Substitutions in a nanobody against a halobacterial YbhB/YbcL protein

The surface covered by the nanobody was made mostly of loops, together with part of a helix and some strand residues, and it offered both aromatic and aliphatic side chains. It belonged to a YbhB/YbcL family Raf kinase inhibitor-like protein from Halobacteria. All structures and binding outcomes described here were computed, not measured.

Target sequence: MIGLLTSSLDDAEPLTVTSSDFDRGTRLPDWAGFTNENENPELRISGVPDEAESLLVTMIHPEAAEVVDHPWIHWMVWGVSPETAVLPRDGIGDDATEGYNDFLRQGWGGPSPPPEQTETYRFRVYALDIDLDLPPETRRARVASTIGLEGEILAAGELTGQYSAEQGSVFNTVGPRGLRP

Starting nanobody sequence: QVQLVESGGGVVQTGDSLMLSCTVSGHNFKKYKLGWFRQTPRKQREFVAAIWIFPAITIYGNSVKGRFTVSRDNAKNMVYLRMNSLKPEDTAVYFCAVDEDYHNLDFLEENIDYWGQGTQVTVSS

Co-folded model of the target and the binder:
Amino acid sequence: MIGLLTSSLDDAEPLTVTSSDFDRGTRLPDWAGFTNENENPELRISGVPDEAESLLVTMIHPEAAEVVDHPWIHWMVWGVSPETAVLPRDGIGDDATEGYNDFLRQGWGGPSPPPEQTETYRFRVYALDIDLDLPPETRRARVASTIGLEGEILAAGELTGQYSAEQGSVFNTVGPRGLRP
Amino acid sequence: QVQLVESGGGVVQTGDSLMLSCTVSGHNFKKYKLGWFRQTPRKQREFVAAIWIFPAITIYGNSVKGRFTVSRDNAKNMVYLRMNSLKPEDTAVYFCAVDEDYHNLDFLEENIDYWGQGTQVTVSS
Repeated sequence: MIGLLTSSLDDAEPLTVTSSDFDRGTRLPDWAGFTNENENPELRISGVPDEAESLLVTMIHPEAAEVVDHPWIHWMVWGVSPETAVLPRDGIGDDATEGYNDFLRQGWGGPSPPPEQTETYRFRVYALDIDLDLPPETRRARVASTIGLEGEILAAGELTGQYSAEQGSVFNTVGPRGLRP
Repeated sequence: QVQLVESGGGVVQTGDSLMLSCTVSGHNFKKYKLGWFRQTPRKQREFVAAIWIFPAITIYGNSVKGRFTVSRDNAKNMVYLRMNSLKPEDTAVYFCAVDEDYHNLDFLEENIDYWGQGTQVTVSS
């Protein structure tokens, strides 16, 4: 169950994810990065089955497992209406829930690759036959287990983008509290 | 246990540059949050800089931002602090610090798991 949200989508029924902010497989906008404006791009969704009750939207970095022994979830949004065609830049629209990412912060935590590296980030949309009525602080493992025990993934889609270390900024901070949303 | 050994301190003039180094023992160096604090005789320790692995970022205290740069070398188990445009106010004992919790985006004195012994930096007029 824990790997459900980070595993391959090759066997899932397809749906389509695109963005008006970048083309599939190309560079994400600078402003999506953790050290810049730190805002999610717009996502456009089509091909959702009529049976779907909700969507789950994630942004993940699977290759983080090479360093920290697990994929990194940068963004997790649930309770998205299955009729949703557009998730806006820097937002989630109405009635959806932004969960905690693997930085233990609610919402989007953008890319920040190590110096001189370019890394690939994966936006995923899952069409579910259940609604995930879970509190925002619900962690990835419980979200995944709720889907596995109570519902089915009807369809899924993926949009990839790249982010390079040079797209980031020198980060401004305010004392020892670090990065607070 | 993790051992931290600072080096590179000394006496310099206003406007000079200096680089501090910290050797960090242990097998999990690449996962650690690493950073620097400093202390003058009349003040509590002041946060100087820290470097994260996820996200891969650096953060700085307001008094040193734009002048200091923190960096790390995972192959050598070292963390560095390059200090440019030094001022008399930068005079302090500088401490290398490790926080083993790589998920936490804070670098707070009360959460530091290991401290170095400190190295003195003195900036003359």

Residues are numbered sequentially along each chain, without an antibody numbering scheme. Much of the starting interface came from CDR2, the nanobody's second binding loop, where residues 53 to 57 lay against the target's helix and loops. In CDR3, Tyr102 and His103 leaned on target Trp72, while Lys31 in CDR1 formed a salt bridge with target Asp69. Each variant was built from the baseline, the best design up to that point.

The Phe54→Ile variant was predicted to bind tighter than the starting design. In CDR2, phenylalanine had rested against target Ala64, Val67, Val68 and Trp72. Isoleucine kept target Val68 and Trp72 and reached Phe103, suggesting that its branched shape fitted this hydrophobic patch better. The variant became the baseline.

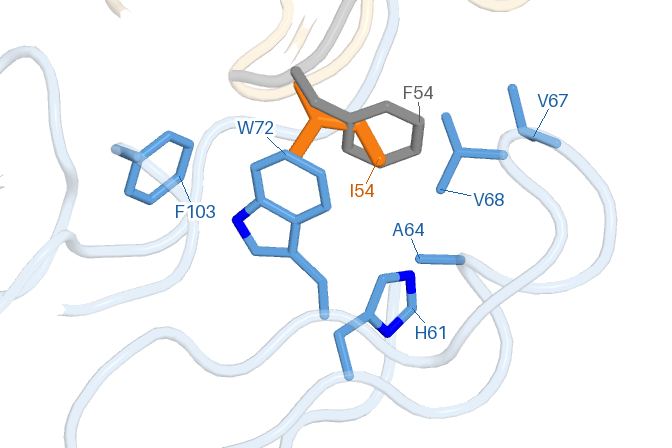
Phe54→Ile, with the old side chain gray, the new one orange, and target residues, including Val68, Trp72 and Phe103, blue. The close-ups each come from a single predicted structure, whose polar contacts are dashed; the discussion ignores those that don't recur across predictions.

Lys33→Ala, in CDR1, was a predicted loss for binding. Neither residue held a steady contact with the target, but binder Trp52 lost its packing against target Leu179, and binder Glu110 its salt bridge to target Arg177. The effect was presumably indirect, and the baseline kept its lysine.

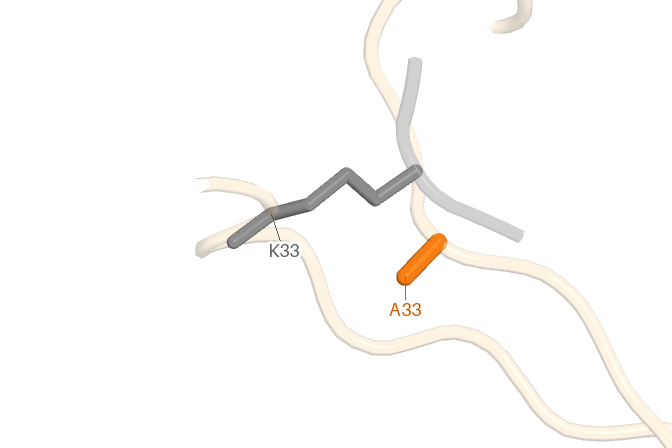
Lys33→Ala, with no target residue near enough to draw.

With Thr58→Ser, the modelled complex seemed about as tightly bound. Either small hydroxyl side chain at this CDR2 position only grazed target Phe171, so threonine's methyl group apparently mattered little. The baseline stood.

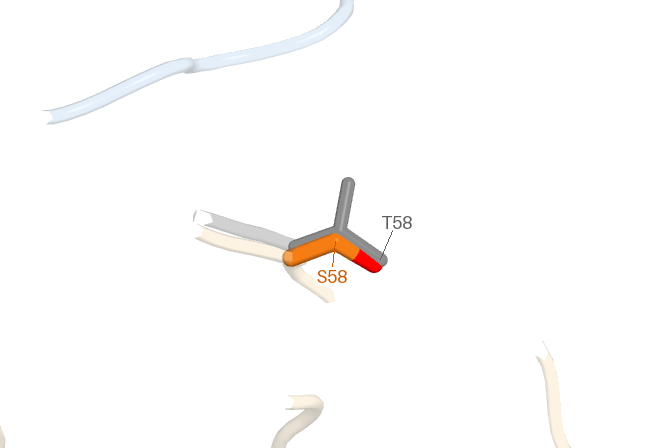
Thr58→Ser, with no target residue within drawing range.

For predicted binding, Pro55→Phe, Ile57→Tyr and Phe107→Arg together were severely detrimental and were discarded. Binder Pro55 had lain against target Phe34 and Phe103, and binder Ile57 against target Phe34, Thr35 and Leu179, while Phe107 in CDR3 was peripheral. The variant could not be placed reliably on the target. The new rings may have crowded CDR2, though no single substitution could be blamed.

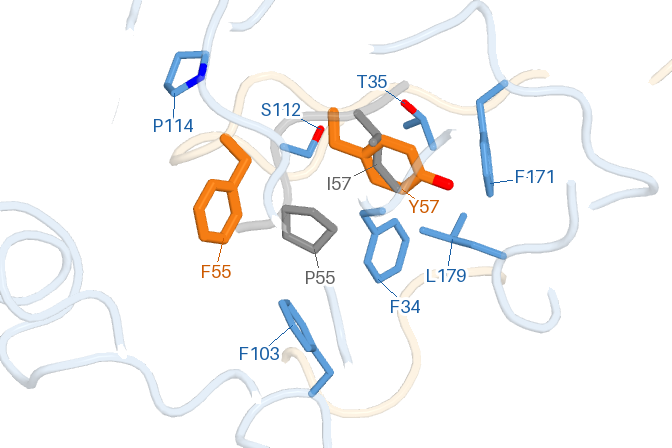
Ile57→Tyr and Pro55→Phe laid onto the earlier pose, near target Phe34, Thr35 and Phe103.

With Lys31→Leu, Ala56→Gln and Ile57→Leu in place, computed binding was far weaker than for the baseline, which was retained. No dependable binding geometry emerged. Leucine could not reproduce the salt bridge to target Asp69. Binder Ala56 had sat against target Pro114, its backbone hydrogen-bonded to target Ser112, a close approach that glutamine may have disturbed.

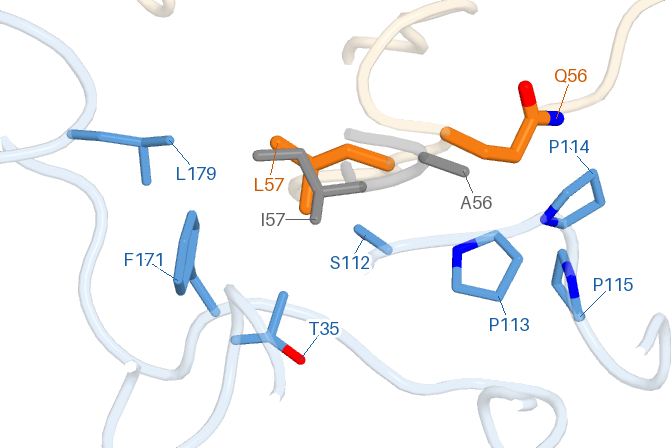
Ala56→Gln and Ile57→Leu near target Thr35, Ser112 and Pro114.

Predicted affinity for the His103→Arg variant stayed about the same, and it was not adopted. In CDR3, histidine had touched target Trp72 and Leu104. Arginine kept the leucine contact and exchanged the other for a hydrogen bond to target His70, apparently an even trade.

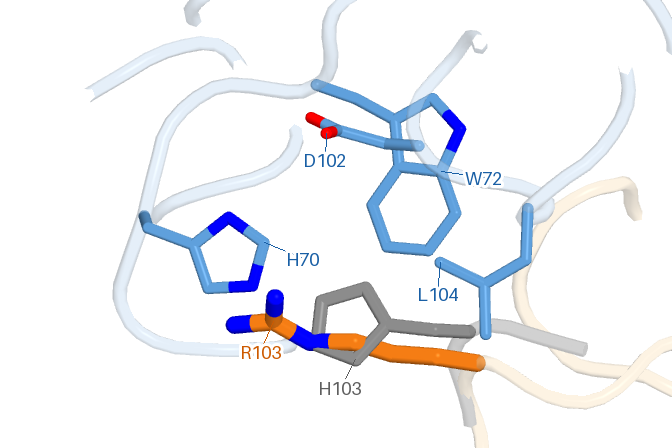
His103→Arg near target His70, Trp72 and Leu104.

Against the baseline, the variant carrying Ala56→Val, Asn104→Tyr and Glu110→Asp was predicted to bind far more weakly. It had no convincing placement and was dropped. Valine added branching where the binder's backbone met target Ser112, and aspartate shortened the CDR3 side chain that had paired with target Arg177. Either could have hurt, as could a large ring replacing binder Asn104, which had only brushed target Phe103.

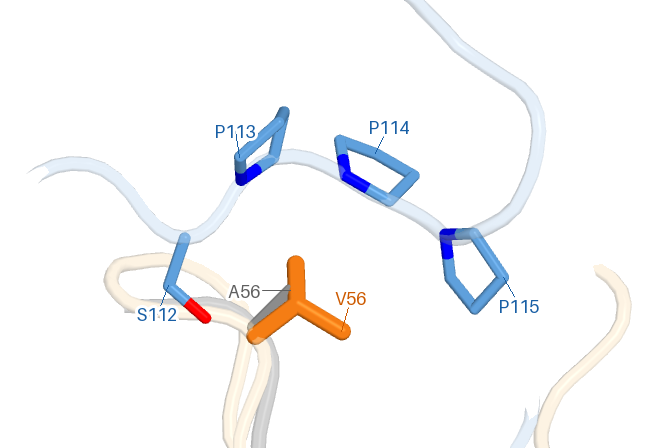
Ala56→Val beside target Ser112, Pro113, Pro114 and Pro115.

The combination of Ala56→Thr, Tyr102→Met and His103→Val was a large predicted loss for binding and was set aside, its position on the target uncertain. Besides enlarging residue 56, it removed the CDR3 rings that had leaned on target Trp72, along with the tyrosine's hydrogen bond to the backbone of target Val68. Effects on the two loops could not be separated.

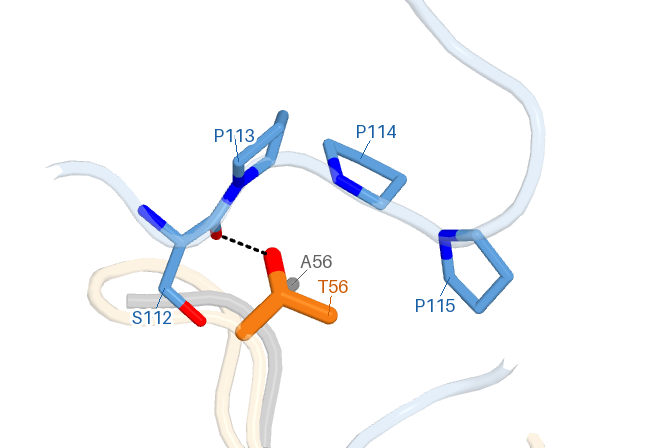
Ala56→Thr beside target residues Ser112 to Pro115.

With Ala56→Ile, Asn104→Trp and Asp106→His, the modelled complex seemed much more loosely bound and lacked a well-defined arrangement. Asn104 and Asp106 in CDR3 had made only glancing contacts, so suspicion fell on the extra bulk beside target Ser112, although tryptophan or histidine could also have disturbed CDR3. The baseline was unchanged.

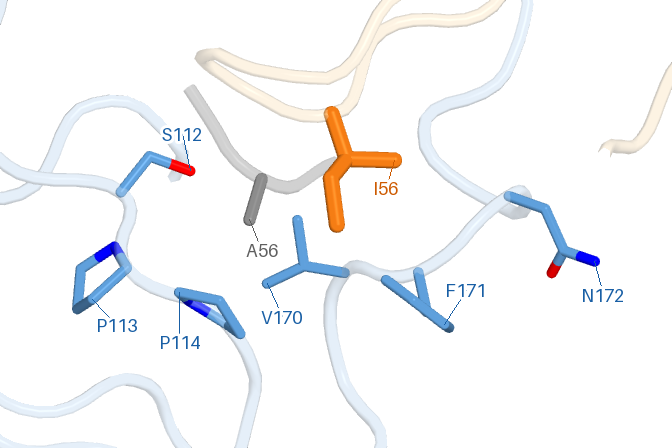
Ala56→Ile near target Ser112, Pro114 and Phe171.

As far as predicted binding went, Ile54→Phe, Pro55→Asn and Ala56→Gly were jointly very detrimental and were not kept. No trustworthy pose was found. This variant undid the earlier gain at position 54 and put a polar residue where proline had met target Phe34 and Phe103. Losing proline while gaining glycine probably also made CDR2 more flexible.

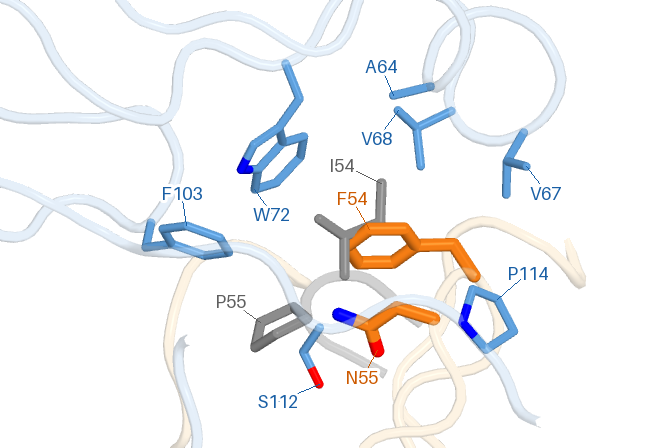
Ile54→Phe and Pro55→Asn laid onto the earlier pose, near target Val68, Trp72 and Phe103.

With Pro55→Tyr in place, binding was expected to be far weaker than for the baseline, so proline stayed. This substitution alone was enough to leave the nanobody without a reliable placement. Proline is compact and restricts the backbone, and it may have both fitted against target Phe34 and Phe103 and held neighbouring binder Ala56 in position for hydrogen bonding.

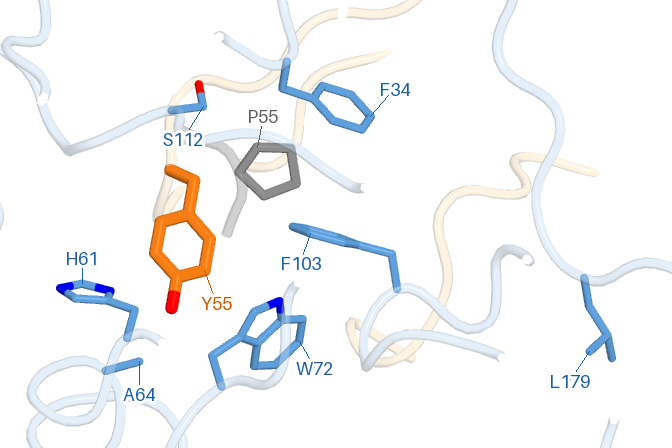
Pro55→Tyr near target Phe34, Trp72 and Phe103.

Predicted affinity for the variant with Ile53→Leu, Pro55→Ala and Tyr102→Asp fell sharply, and it was rejected with its geometry unresolved. Leucine reshaped the side chain that had touched target Val67, alanine removed proline's constraint, and aspartate put a charge where a ring had covered target Val68 and Trp72. Any of these could have contributed.

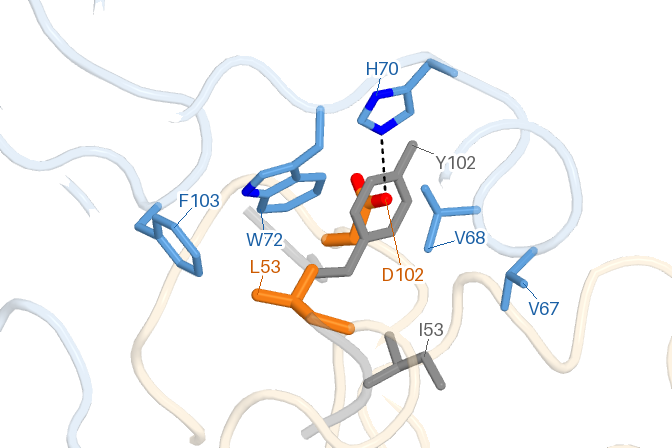
Tyr102→Asp and Ile53→Leu near target Val67, Val68 and Trp72.

Compared with the baseline, the Pro55→Glu, Thr58→Val and Phe107→Trp variant was computed to bind far more weakly. It yielded no credible pose and went no further. Binder Thr58 and Phe107 had hardly met the target, making a charged replacement for proline beside target Phe34 and Phe103 the likeliest cause, though an unproven one.

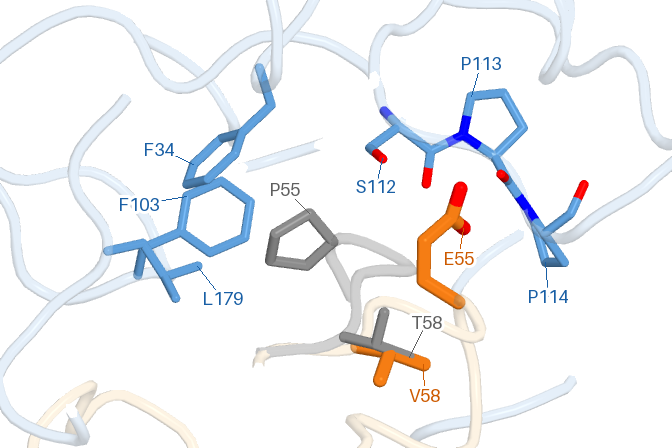
Pro55→Glu and Thr58→Val laid onto the earlier pose, near target Phe34, Phe103 and Ser112.

Together, Ile54→Tyr, His103→Arg and Asn104→Gly were a predicted gain for binding, and all three entered the baseline. Tyrosine retained isoleucine's contacts with target Trp72 and Phe103, exchanged Val68 for Ala64, and both packed against and hydrogen-bonded to target His61 and His74. A ring tipped with a hydroxyl plausibly suited a hydrophobic site that also held polar partners. Binder Arg103 touched target Leu104 and binder Gly104 made little contact, so tyrosine looked the main contributor, but it was not tested alone.

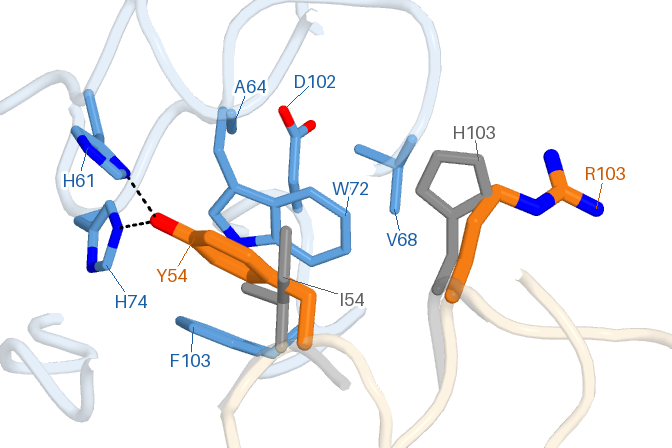
Ile54→Tyr and His103→Arg near target His61, Trp72, His74 and Phe103.

With Lys33→Ala, Ile53→Tyr and Thr58→Ser, the modelled complex seemed much more tightly bound, and this became the baseline. Isoleucine had reached only target Val67, whereas tyrosine also lay against target Pro114 and Pro115 and hydrogen-bonded to Gln117. The nanobody shifted, its Tyr54 giving up target His74 and Phe103 for Val68 and Pro114, and its Pro55 meeting target Trp72. Aromatic rings often pack well against proline, so Tyr53 was the probable source of the gain, especially as its companions had been unfavorable or neutral alone. They might, however, have behaved differently in this setting.

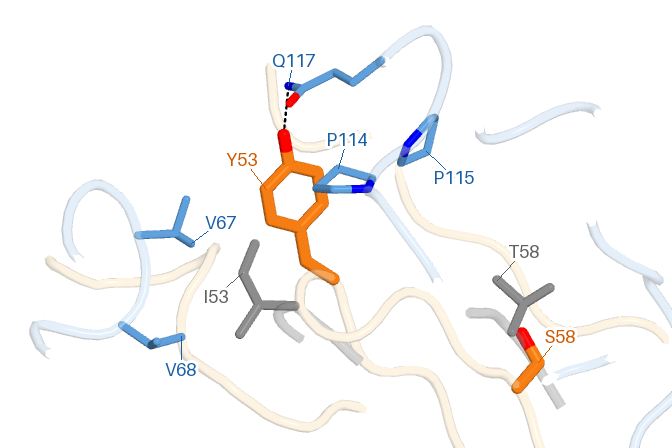
Ile53→Tyr and Thr58→Ser, shown with target Val67, Pro114, Pro115 and Gln117.

For predicted binding, Tyr102→Lys was strongly detrimental and was discarded. In the shifted pose, this CDR3 tyrosine had nestled against target Trp72, Phe103 and Leu104 and hydrogen-bonded to the Phe103 backbone. Lysine merely skimmed target Val68, suggesting that a flexible, charged chain could not replace the ring. New packing of binder Leu105 on target Phe103 did not compensate.

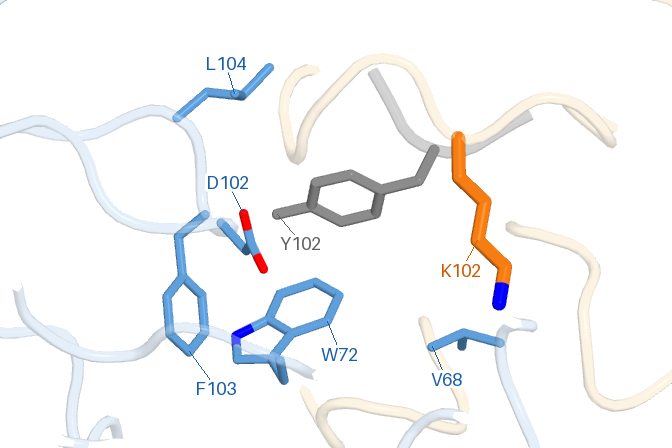
Tyr102→Lys near target Val68, Trp72, Phe103 and Leu104.

With Tyr53→Trp, Pro55→Ile and Ala56→Ile in place, computed binding was far weaker than for the baseline, which stood. The variant could not be positioned with confidence. It removed the hydroxyl near target Gln117, replaced the proline against target Trp72 and Phe103, and added bulk beside target Ser112, perhaps overfilling the space available to CDR2.

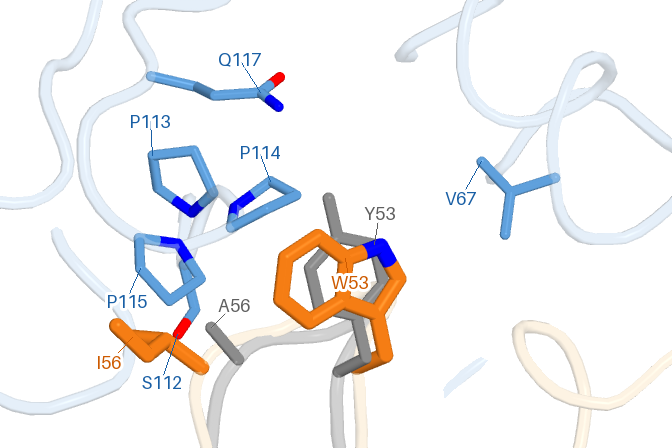
Ala56→Ile and Tyr53→Trp near target Ser112, Pro114, Pro115 and Gln117.

Predicted affinity for the Tyr54→Ser, Ile57→Ala and Arg103→Leu variant dropped steeply, and it was not kept. Serine touched only target Val67, losing tyrosine's broad packing and its hydrogen bond to target His61. Alanine no longer reached target Phe34 and Phe103, while binder position 103 remained marginal. The nanobody moved, and its Tyr102 came away from target Phe103 and Leu104. Shrinking the CDR2 side chains may therefore have unseated CDR3 as well.

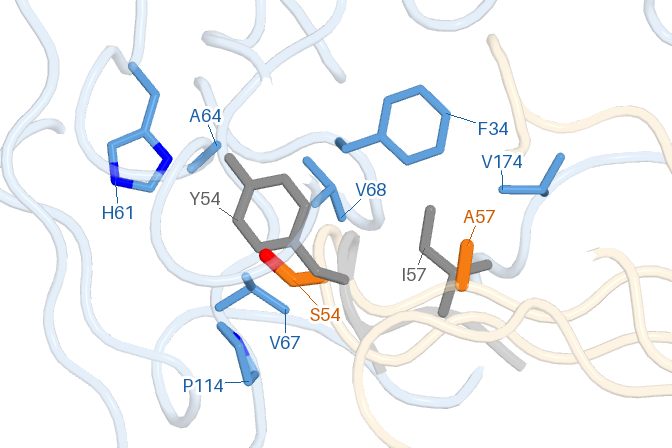
Tyr54→Ser and Ile57→Ala near target Phe34, His61 and Val67.

The best design overall carried Lys33→Ala, Ile53→Tyr, Phe54→Tyr, Thr58→Ser, His103→Arg and Asn104→Gly. It was predicted to bind far better than the starting nanobody, with a confidently modelled interface.

Final sequence: QVQLVESGGGVVQTGDSLMLSCTVSGHNFKKYALGWFRQTPRKQREFVAAIWYYPAISIYGNSVKGRFTVSRDNAKNMVYLRMNSLKPEDTAVYFCAVDEDYRGLDFLEENIDYWGQGTQVTVSS

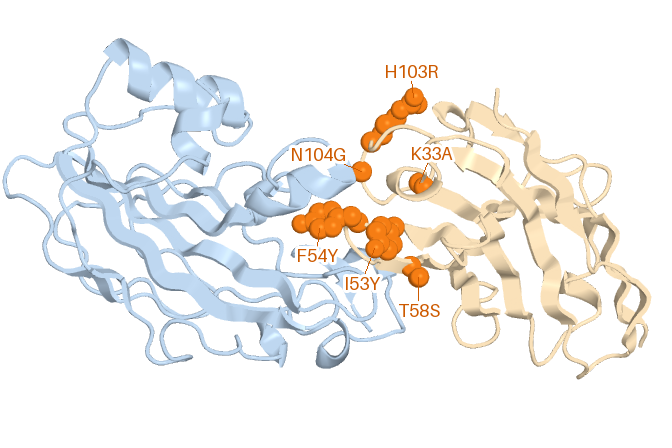
The whole final complex, with the target pale blue, the binder pale orange, and side chains that differ from the start as orange spheres.

Against this target, the predictions favored an interface carried by binder residues 53 to 57 and Tyr102. They preferred tyrosine wherever packing and hydrogen bonding could be combined: at 53 by target Pro114, Pro115 and Gln117, at 54 by target His61 and Trp72, and at 102 by target Trp72, Phe103 and Leu104. The favored design also kept proline at 55, alanine at 56 with its backbone bonded to target Ser112, hydrophobic isoleucine at 57 against target Phe34 and Phe103, and a positive charge at 31 opposite target Asp69.

The predictions argued against replacing binder Pro55, putting a charge at 102, or trimming 54 and 57 together. Every variant that altered binder Ala56 also fared badly, although each carried other substitutions. Conservative change at 58 and arginine at 103 were tolerated, but Lys33→Ala showed that even a residue with no steady target contact could affect predicted binding.